# Fitting a minibinder to a cyanobacterial transposase

A binder for this site faces a mixed chemical problem: greasy side chains lie beside charged groups and exposed backbone. Covering the former sheds water favorably, but burying the latter is costly unless they receive new partners. The target is a putative transposase from Cyanophyceae, possibly a single domain of it, and the binder has 79 residues and three helices.

Target: MAGVTKVKIEESAEELRELLKKQKTALGKERIQALYLLKIGQVRTIQDLAVVLGRGSATVQRWLKAYTELGIASLVSRKKQGCFIP

Starting binder: HLSMSEILEIIENLFEDLEASYSAPSLNLSGEERRRRLEEIRKMLRIISRLKEIEKRNPGISLEEISRIFMELKRENFQ

Folding the sequences together gives this model.
């Protein structure tokens, strides 16, 4: 899971922007922003992504692992349940 | 193809959205965790503002040079 070059973001940049408008929590927004930064190609490694987001690389690695295994639903915030991946 | 100023604007807008979001109470974060993250976000916004000034005064500055300055400013502000 080290390095982000192998993570493929299935959603388009525009789809990610639309999802950002709909995020109800700050953490949900932050997780989708991580995918967006990877999608637009300005950040290519987990280390650089963590630096840009002001997060620890372990946190970003957990988000990307969840995304790879479960898809974007794992990162999107839900009002009733609050299922978040810290 | 995105210019350096467009990239910095995108990143600034993302952090401005986060600042707004973290300014409200959250069911999933303690007040202390929320305030800590908000402080970090505000530091990032100050760094991005500085990078935008540098880019404006140094048209043609390379991505590598901007990235190096970013990392140095981060060390200064998060140490």

All structures and outcomes here are computed by structure prediction, and none is measured. Each variant is built on, and compared with, the best design so far, called the incumbent.

## The end of helix 1 and its neighbors

Variant 1 combines p.Tyr22Asp and p.Lys74Asn. Binder Tyr22, in helix 1, rests on target Ala26 and hydrogen-bonds to target Glu30 and Arg55. Binder Lys74, in helix 3, touches target Val51 and bonds to its backbone. The variant is predicted to bind far more weakly, with no reliable placement on the target. Both replacements are shorter, and aspartate may repel target Glu30, but their effects cannot be separated.

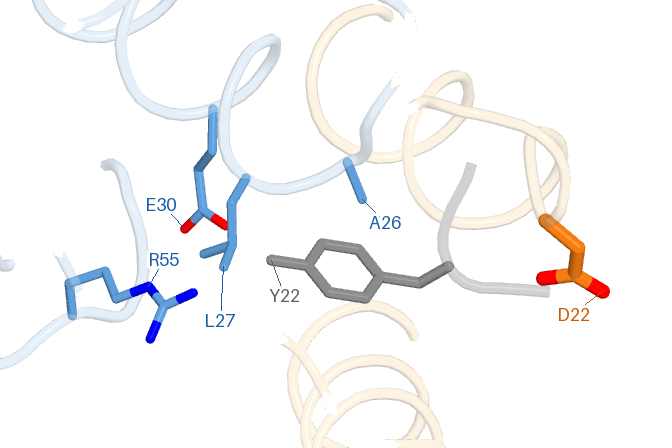
The edit p.Tyr22Asp on the incumbent's pose near target Ala26, Glu30 and Arg55, with the old side chain gray, the new one orange and target residues blue. Only one of the repeated predictions is pictured each time, with dashes for its possible hydrogen bonds; the text follows the consensus of the predictions, so the two can differ.

Variant 2 changes the same tyrosine by p.Tyr22Met and adds p.Met71Phe, where helix 3 leans on target Val51. It is a much poorer predicted binder, and its pose is uncertain. Methionine cannot reproduce the tyrosine's hydrogen bonds, though the rigid ring at position 71 could also be responsible.

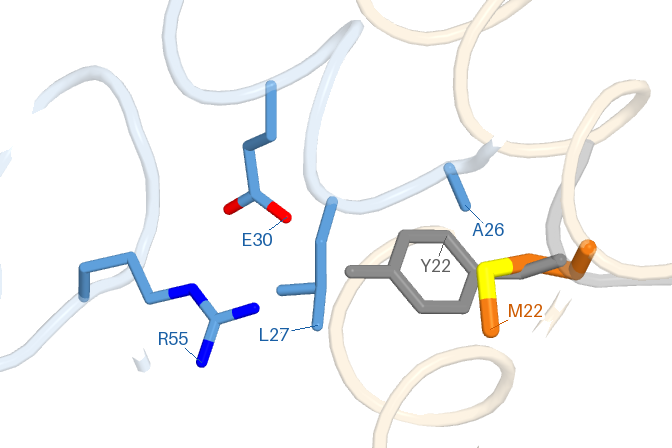
The edit p.Tyr22Met on the incumbent's pose, beside target Ala26, Glu30 and Arg55.

Variant 3 pairs p.Tyr22Phe with p.Leu2Lys, which replaces a loop residue that only grazes target Gln42. Predicted binding is far weaker, and no dependable complex emerges. Loss of the hydroxyl that links target Glu30 and Arg55 is a plausible cause, although the added charge confounds the comparison.

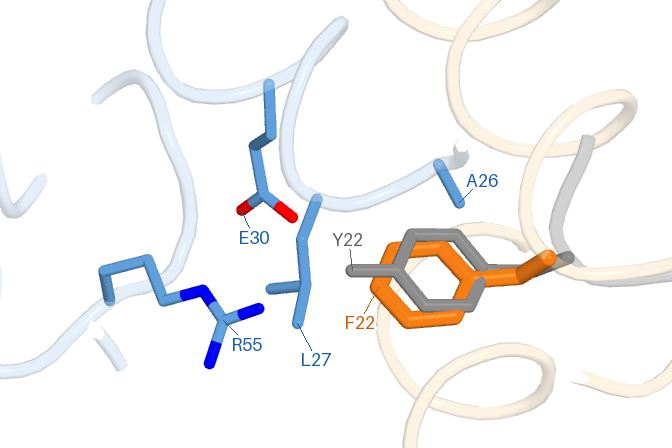
The edit p.Tyr22Phe on the incumbent's pose, with target Ala26, Glu30 and Arg55.

Variant 4 carries only p.Glu40Ser, at a helix 2 residue in slight contact with target Gly54. It is predicted to bind much more weakly and has no settled pose. So small a contact does not explain the loss; glutamate may contribute through its charge or by stabilizing the helix.

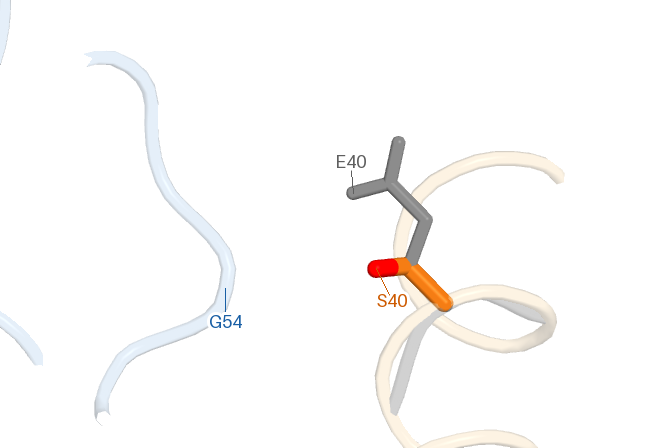
The edit p.Glu40Ser on the incumbent's pose, near target Gly54.

In variant 5, p.Tyr22Phe joins p.Leu18Ala. Binder Leu18 sits one turn before the tyrosine, against target Lys29, Glu30 and Gln33. The result is a far poorer predicted binder with an unresolved position. The pair removes both hydrogen bonding and nonpolar bulk, and either loss could matter.

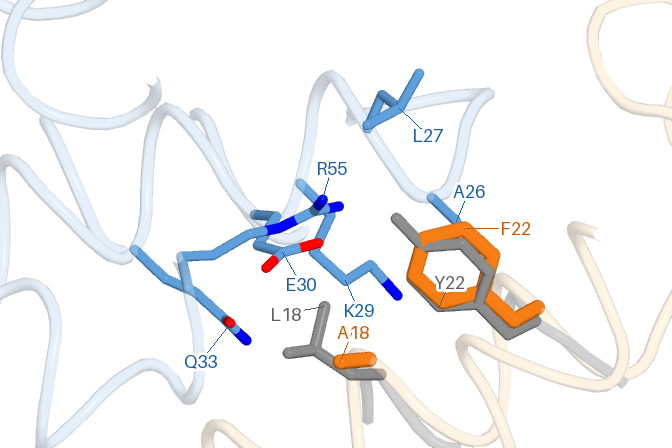
The edits p.Tyr22Phe and p.Leu18Ala on the incumbent's pose, with target Lys29, Glu30, Gln33 and Arg55.

## The surface around target Val43 and Val52

Variant 6 combines p.Phe15Ala and p.Leu63Phe. Binder Phe15, in helix 1, lies against target Val52 and Leu53, while binder Leu63, in helix 3, has no persistent contact with the target. This variant is predicted to bind far more tightly and becomes the incumbent, so both edits are carried forward.

Binder Ala15 makes no lasting contact, but the new Phe63 reaches target Val43 and Asp48. Elsewhere, binder Ser67 gains a hydrogen bond to target Asp48, and binder Leu2 and Met44 meet target Ile40 and Leu53, respectively. Binder Asn28 leaves target Phe84. Removing one ring and adding another may let the helices settle more closely, but neither edit can be credited alone.

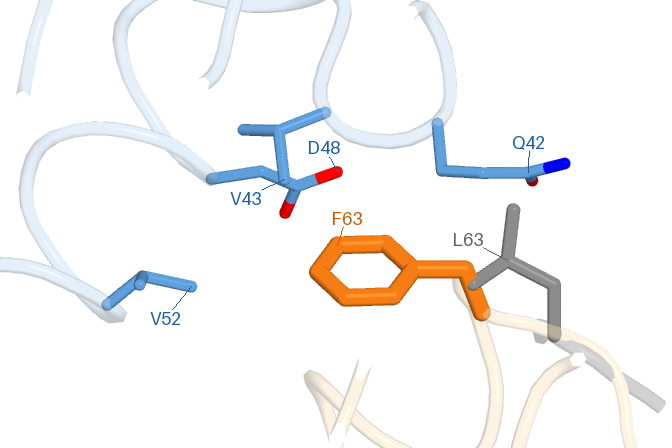
The edit p.Leu63Phe near target Val43 and Asp48, with the earlier binder laid onto the new pose.

Variant 7 applies p.Phe63Asp to the ring now covering target Val43 and Asp48. It is predicted to bind much more weakly, without a credible pose. Aspartate probably covers the valine poorly while bringing a like charge toward target Asp48.

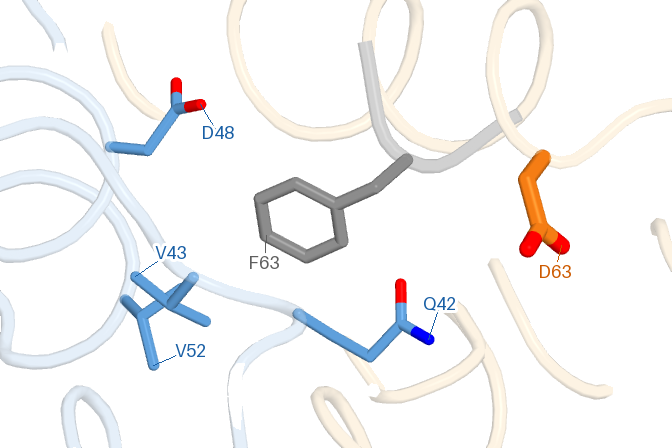
The edit p.Phe63Asp on the incumbent's pose, beside target Val43 and Asp48.

## The charged patch and its margins

Variant 8 makes p.Tyr22Phe alone. In the incumbent, this tyrosine touches target Ala26 and Glu30 and bonds to target Glu30 and Arg55. The variant is a far poorer predicted binder and cannot be placed with confidence. Since only the hydroxyl is removed, its hydrogen bonds very likely matter.

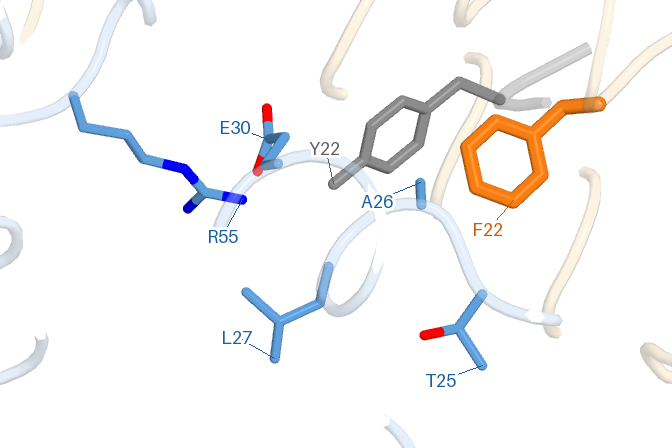
The edit p.Tyr22Phe among target Ala26, Glu30 and Arg55.

Variant 9 introduces p.Leu18Tyr where the leucine meets target Lys29, Glu30 and Gln33. Predicted binding becomes much weaker. The tyrosine touches target Lys29 and Gln33 and hydrogen-bonds to the latter, but contact with target Glu30 disappears and the binder sits differently. The ring may be too large for the original fit, a cost that the new bond does not repay.

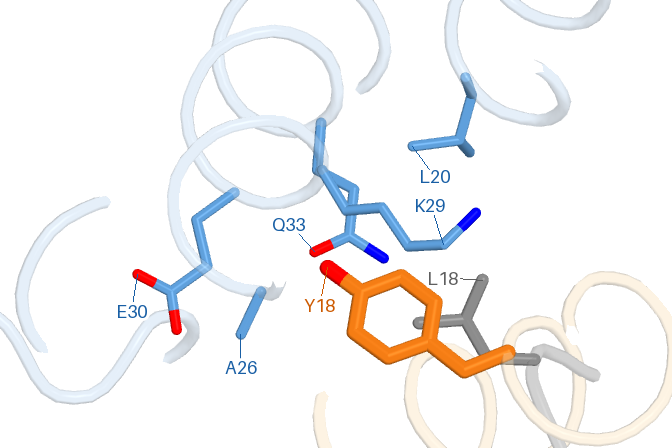
The edit p.Leu18Tyr near target Lys29, Glu30 and Gln33, with the earlier binder laid onto the new pose.

Variant 10 contains p.Asp17Glu and p.Phe63Leu. Binder Asp17, in helix 1, forms a salt bridge with target Lys29, and binder Phe63 covers target Val43 and Asp48. Together the edits give a much poorer predicted binder. Binder Glu17 merely brushes target Gln33, and binder Leu63 only skims target Gln42. Binder Ser21 also loses its bond to target Lys29, and binder Leu2 leaves target Ile40. Keeping the charge or the greasiness seems insufficient when the reach changes, although each edit's share is unknown.

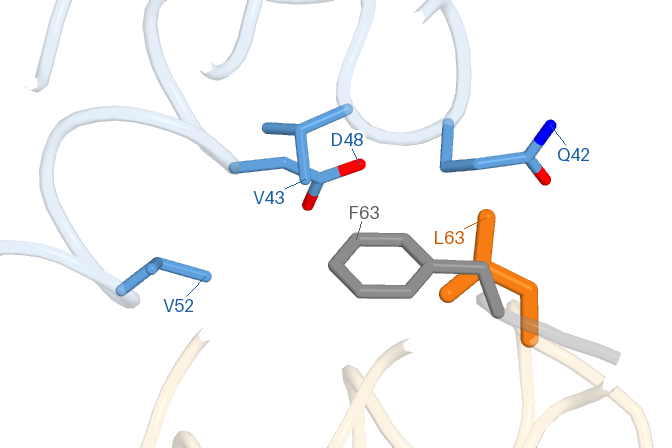
The edit p.Phe63Leu with target Gln42, Val43 and Asp48.

Variant 11 makes p.Arg37Lys in helix 2. Binder Arg37 forms a salt bridge with target Glu30, bonds to the backbone of target Leu53 and Gly54, and lies against target Arg55 despite their like charges. The variant is predicted to bind far more weakly, and its pose is unreliable. Lysine keeps the charge, but its single amino group probably cannot span the partners served by a broad guanidinium.

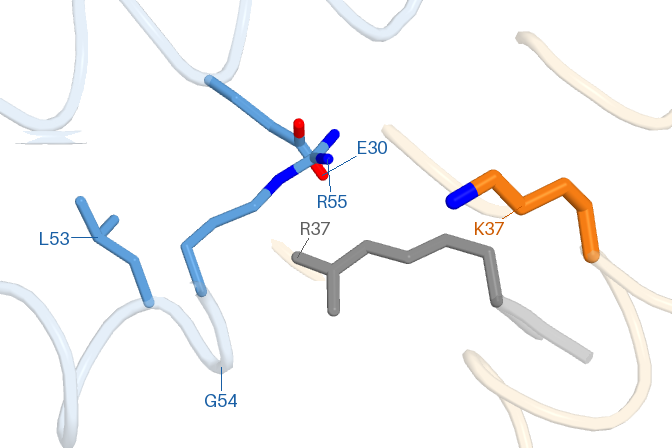
The edit p.Arg37Lys among target Glu30, Leu53, Gly54 and Arg55.

## Along the faces of helices 1 and 2

Variant 12 joins p.Ile7Val and p.Ile11Phe. These helix 1 isoleucines touch target Gln42 and Val52, respectively. It is a far poorer predicted binder, with no convincing arrangement on the target. Valine may leave a gap, or phenylalanine may crowd the interface.

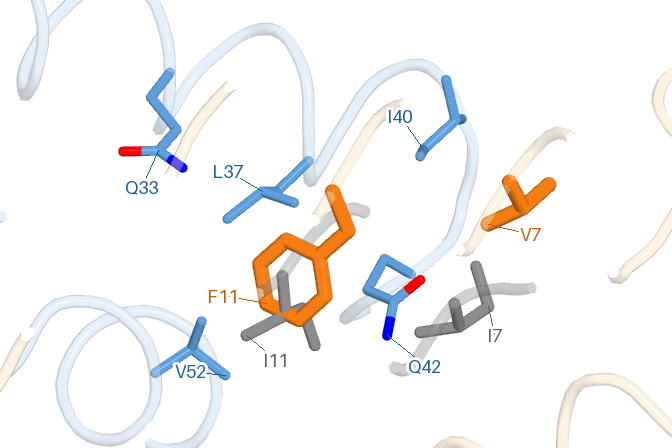
The edits p.Ile7Val and p.Ile11Phe near target Ile40, Gln42 and Val52.

Variant 13 places p.Tyr22Arg at the residue linking target Glu30 and Arg55. Binding is predicted to be much weaker, and the pose is undetermined. Arginine could pair with the glutamate, but would add positive charge near both target Arg55 and binder Arg37. Like the other replacements here, it lacks a ring-mounted hydroxyl that can both donate and accept a hydrogen bond.

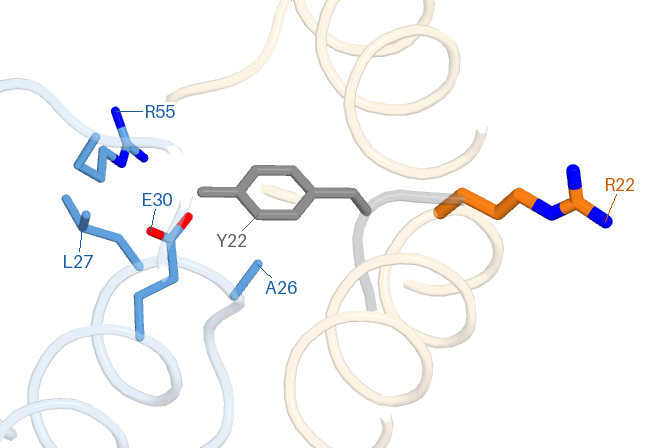
The edit p.Tyr22Arg on the incumbent's pose, beside target Glu30 and Arg55.

Variant 14 combines p.Glu40Ala and p.Glu64Leu. These binder glutamates, in helices 2 and 3, only graze target Gly54 and Arg44, respectively. The variant is predicted to bind far more weakly and lacks a trustworthy pose. The contacts offer little explanation. Alanine favors helices, so lost negative charge fits both edits at position 40 better than lost helicity does, but the second edit leaves this uncertain.

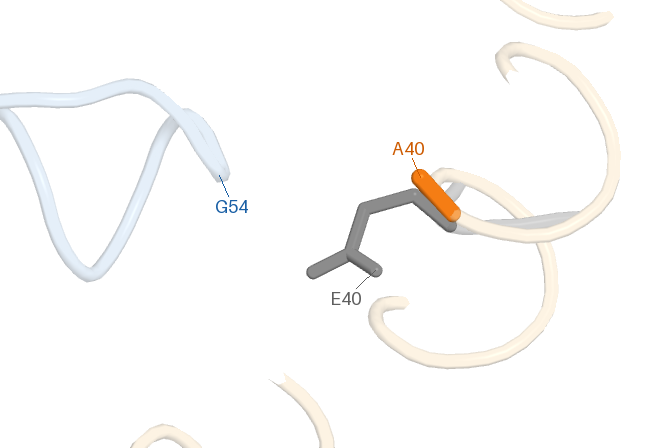
The edit p.Glu40Ala on the incumbent's pose, near target Gly54.

Variant 15 carries p.Leu14Arg and p.Phe63Val. Binder Leu14, in helix 1, touches target Gln33 and Leu37 and makes a backbone hydrogen bond to the glutamine; binder Phe63 rests on target Val43 and Asp48. A much poorer predicted binder results, with no clear docking position. Arginine may be burying a charge against target Leu37, and valine probably lacks the ring's reach.

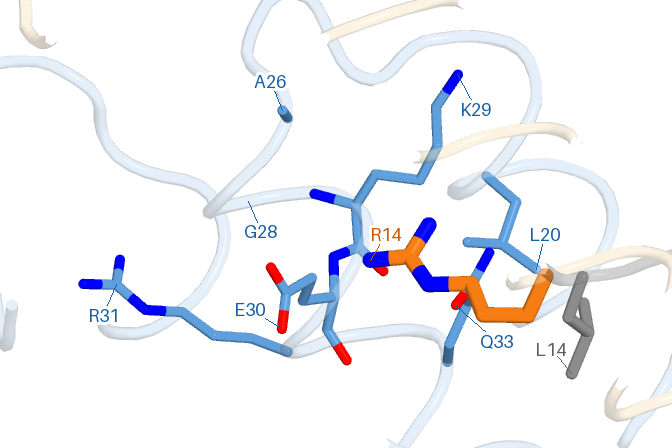
The edit p.Leu14Arg on the incumbent's pose, with target Lys29, Glu30 and Gln33.

## Helix 3 and the target backbone

Variant 16 makes p.Lys74Arg. Binder Lys74 bonds to target Val51 in the starting design, but has no steady partner in the incumbent. This variant is predicted to bind more tightly and becomes the incumbent. The arginine hydrogen-bonds to the backbone of target Ala50 and Arg55 and lies against target Gly54. Binder Tyr22 loses its packing against target Glu30 while keeping the hydrogen bond, and binder Met44 shifts off target Leu53. The guanidinium probably helps by bridging backbone carbonyls that lysine cannot hold together.

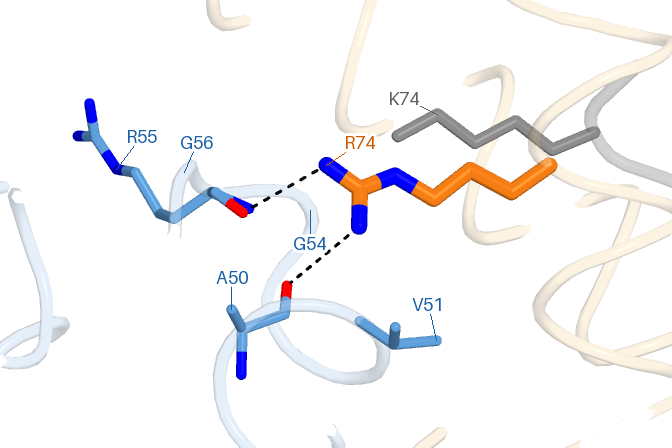
The edit p.Lys74Arg with target Ala50, Gly54 and Arg55.

## What the target asks of a binder

The best design carries p.Phe15Ala, p.Leu63Phe and p.Lys74Arg. It has a confidently modelled interface and is predicted to bind far more tightly than the starting design.

Final binder: HLSMSEILEIIENLAEDLEASYSAPSLNLSGEERRRRLEEIRKMLRIISRLKEIEKRNPGISFEEISRIFMELRRENFQ

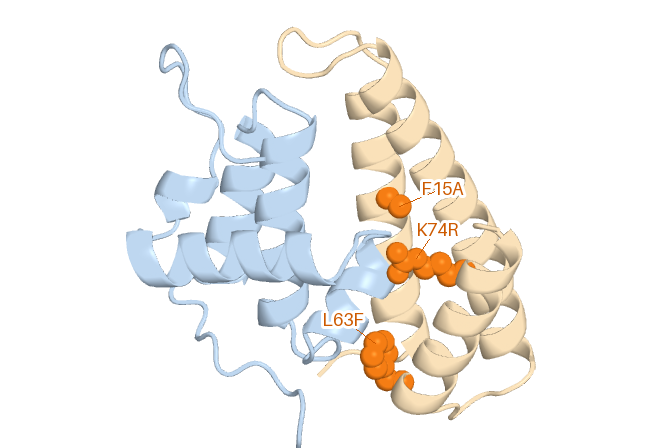
The final complex, with the target pale blue, the binder pale orange and the changed side chains as orange spheres.

The predictions favor polar groups that serve several partners at once. Binder position 22 needs tyrosine's hydroxyl between target Glu30 and Arg55. Position 37 favors arginine for target Glu30 and the nearby backbone, and position 74 favors arginine for the backbone of target Ala50 and Arg55.

Around these, the predictions favor closely fitted nonpolar side chains: leucine at binder position 18, and phenylalanine at 63 over target Val43, reached together with alanine at 15. Binder Ile7, Ile11, Leu14 and Asp17 are worth keeping, though they are tested only in paired edits, as is Met71, which joins Phe70 over target Val51. Binder Glu40 is also favored, for reasons its contacts leave unclear.

The predictions argue against a bulky ring at binder position 18, an acid facing target Asp48, and apparently conservative swaps that remove the hydroxyl at 22 or the guanidinium at 37.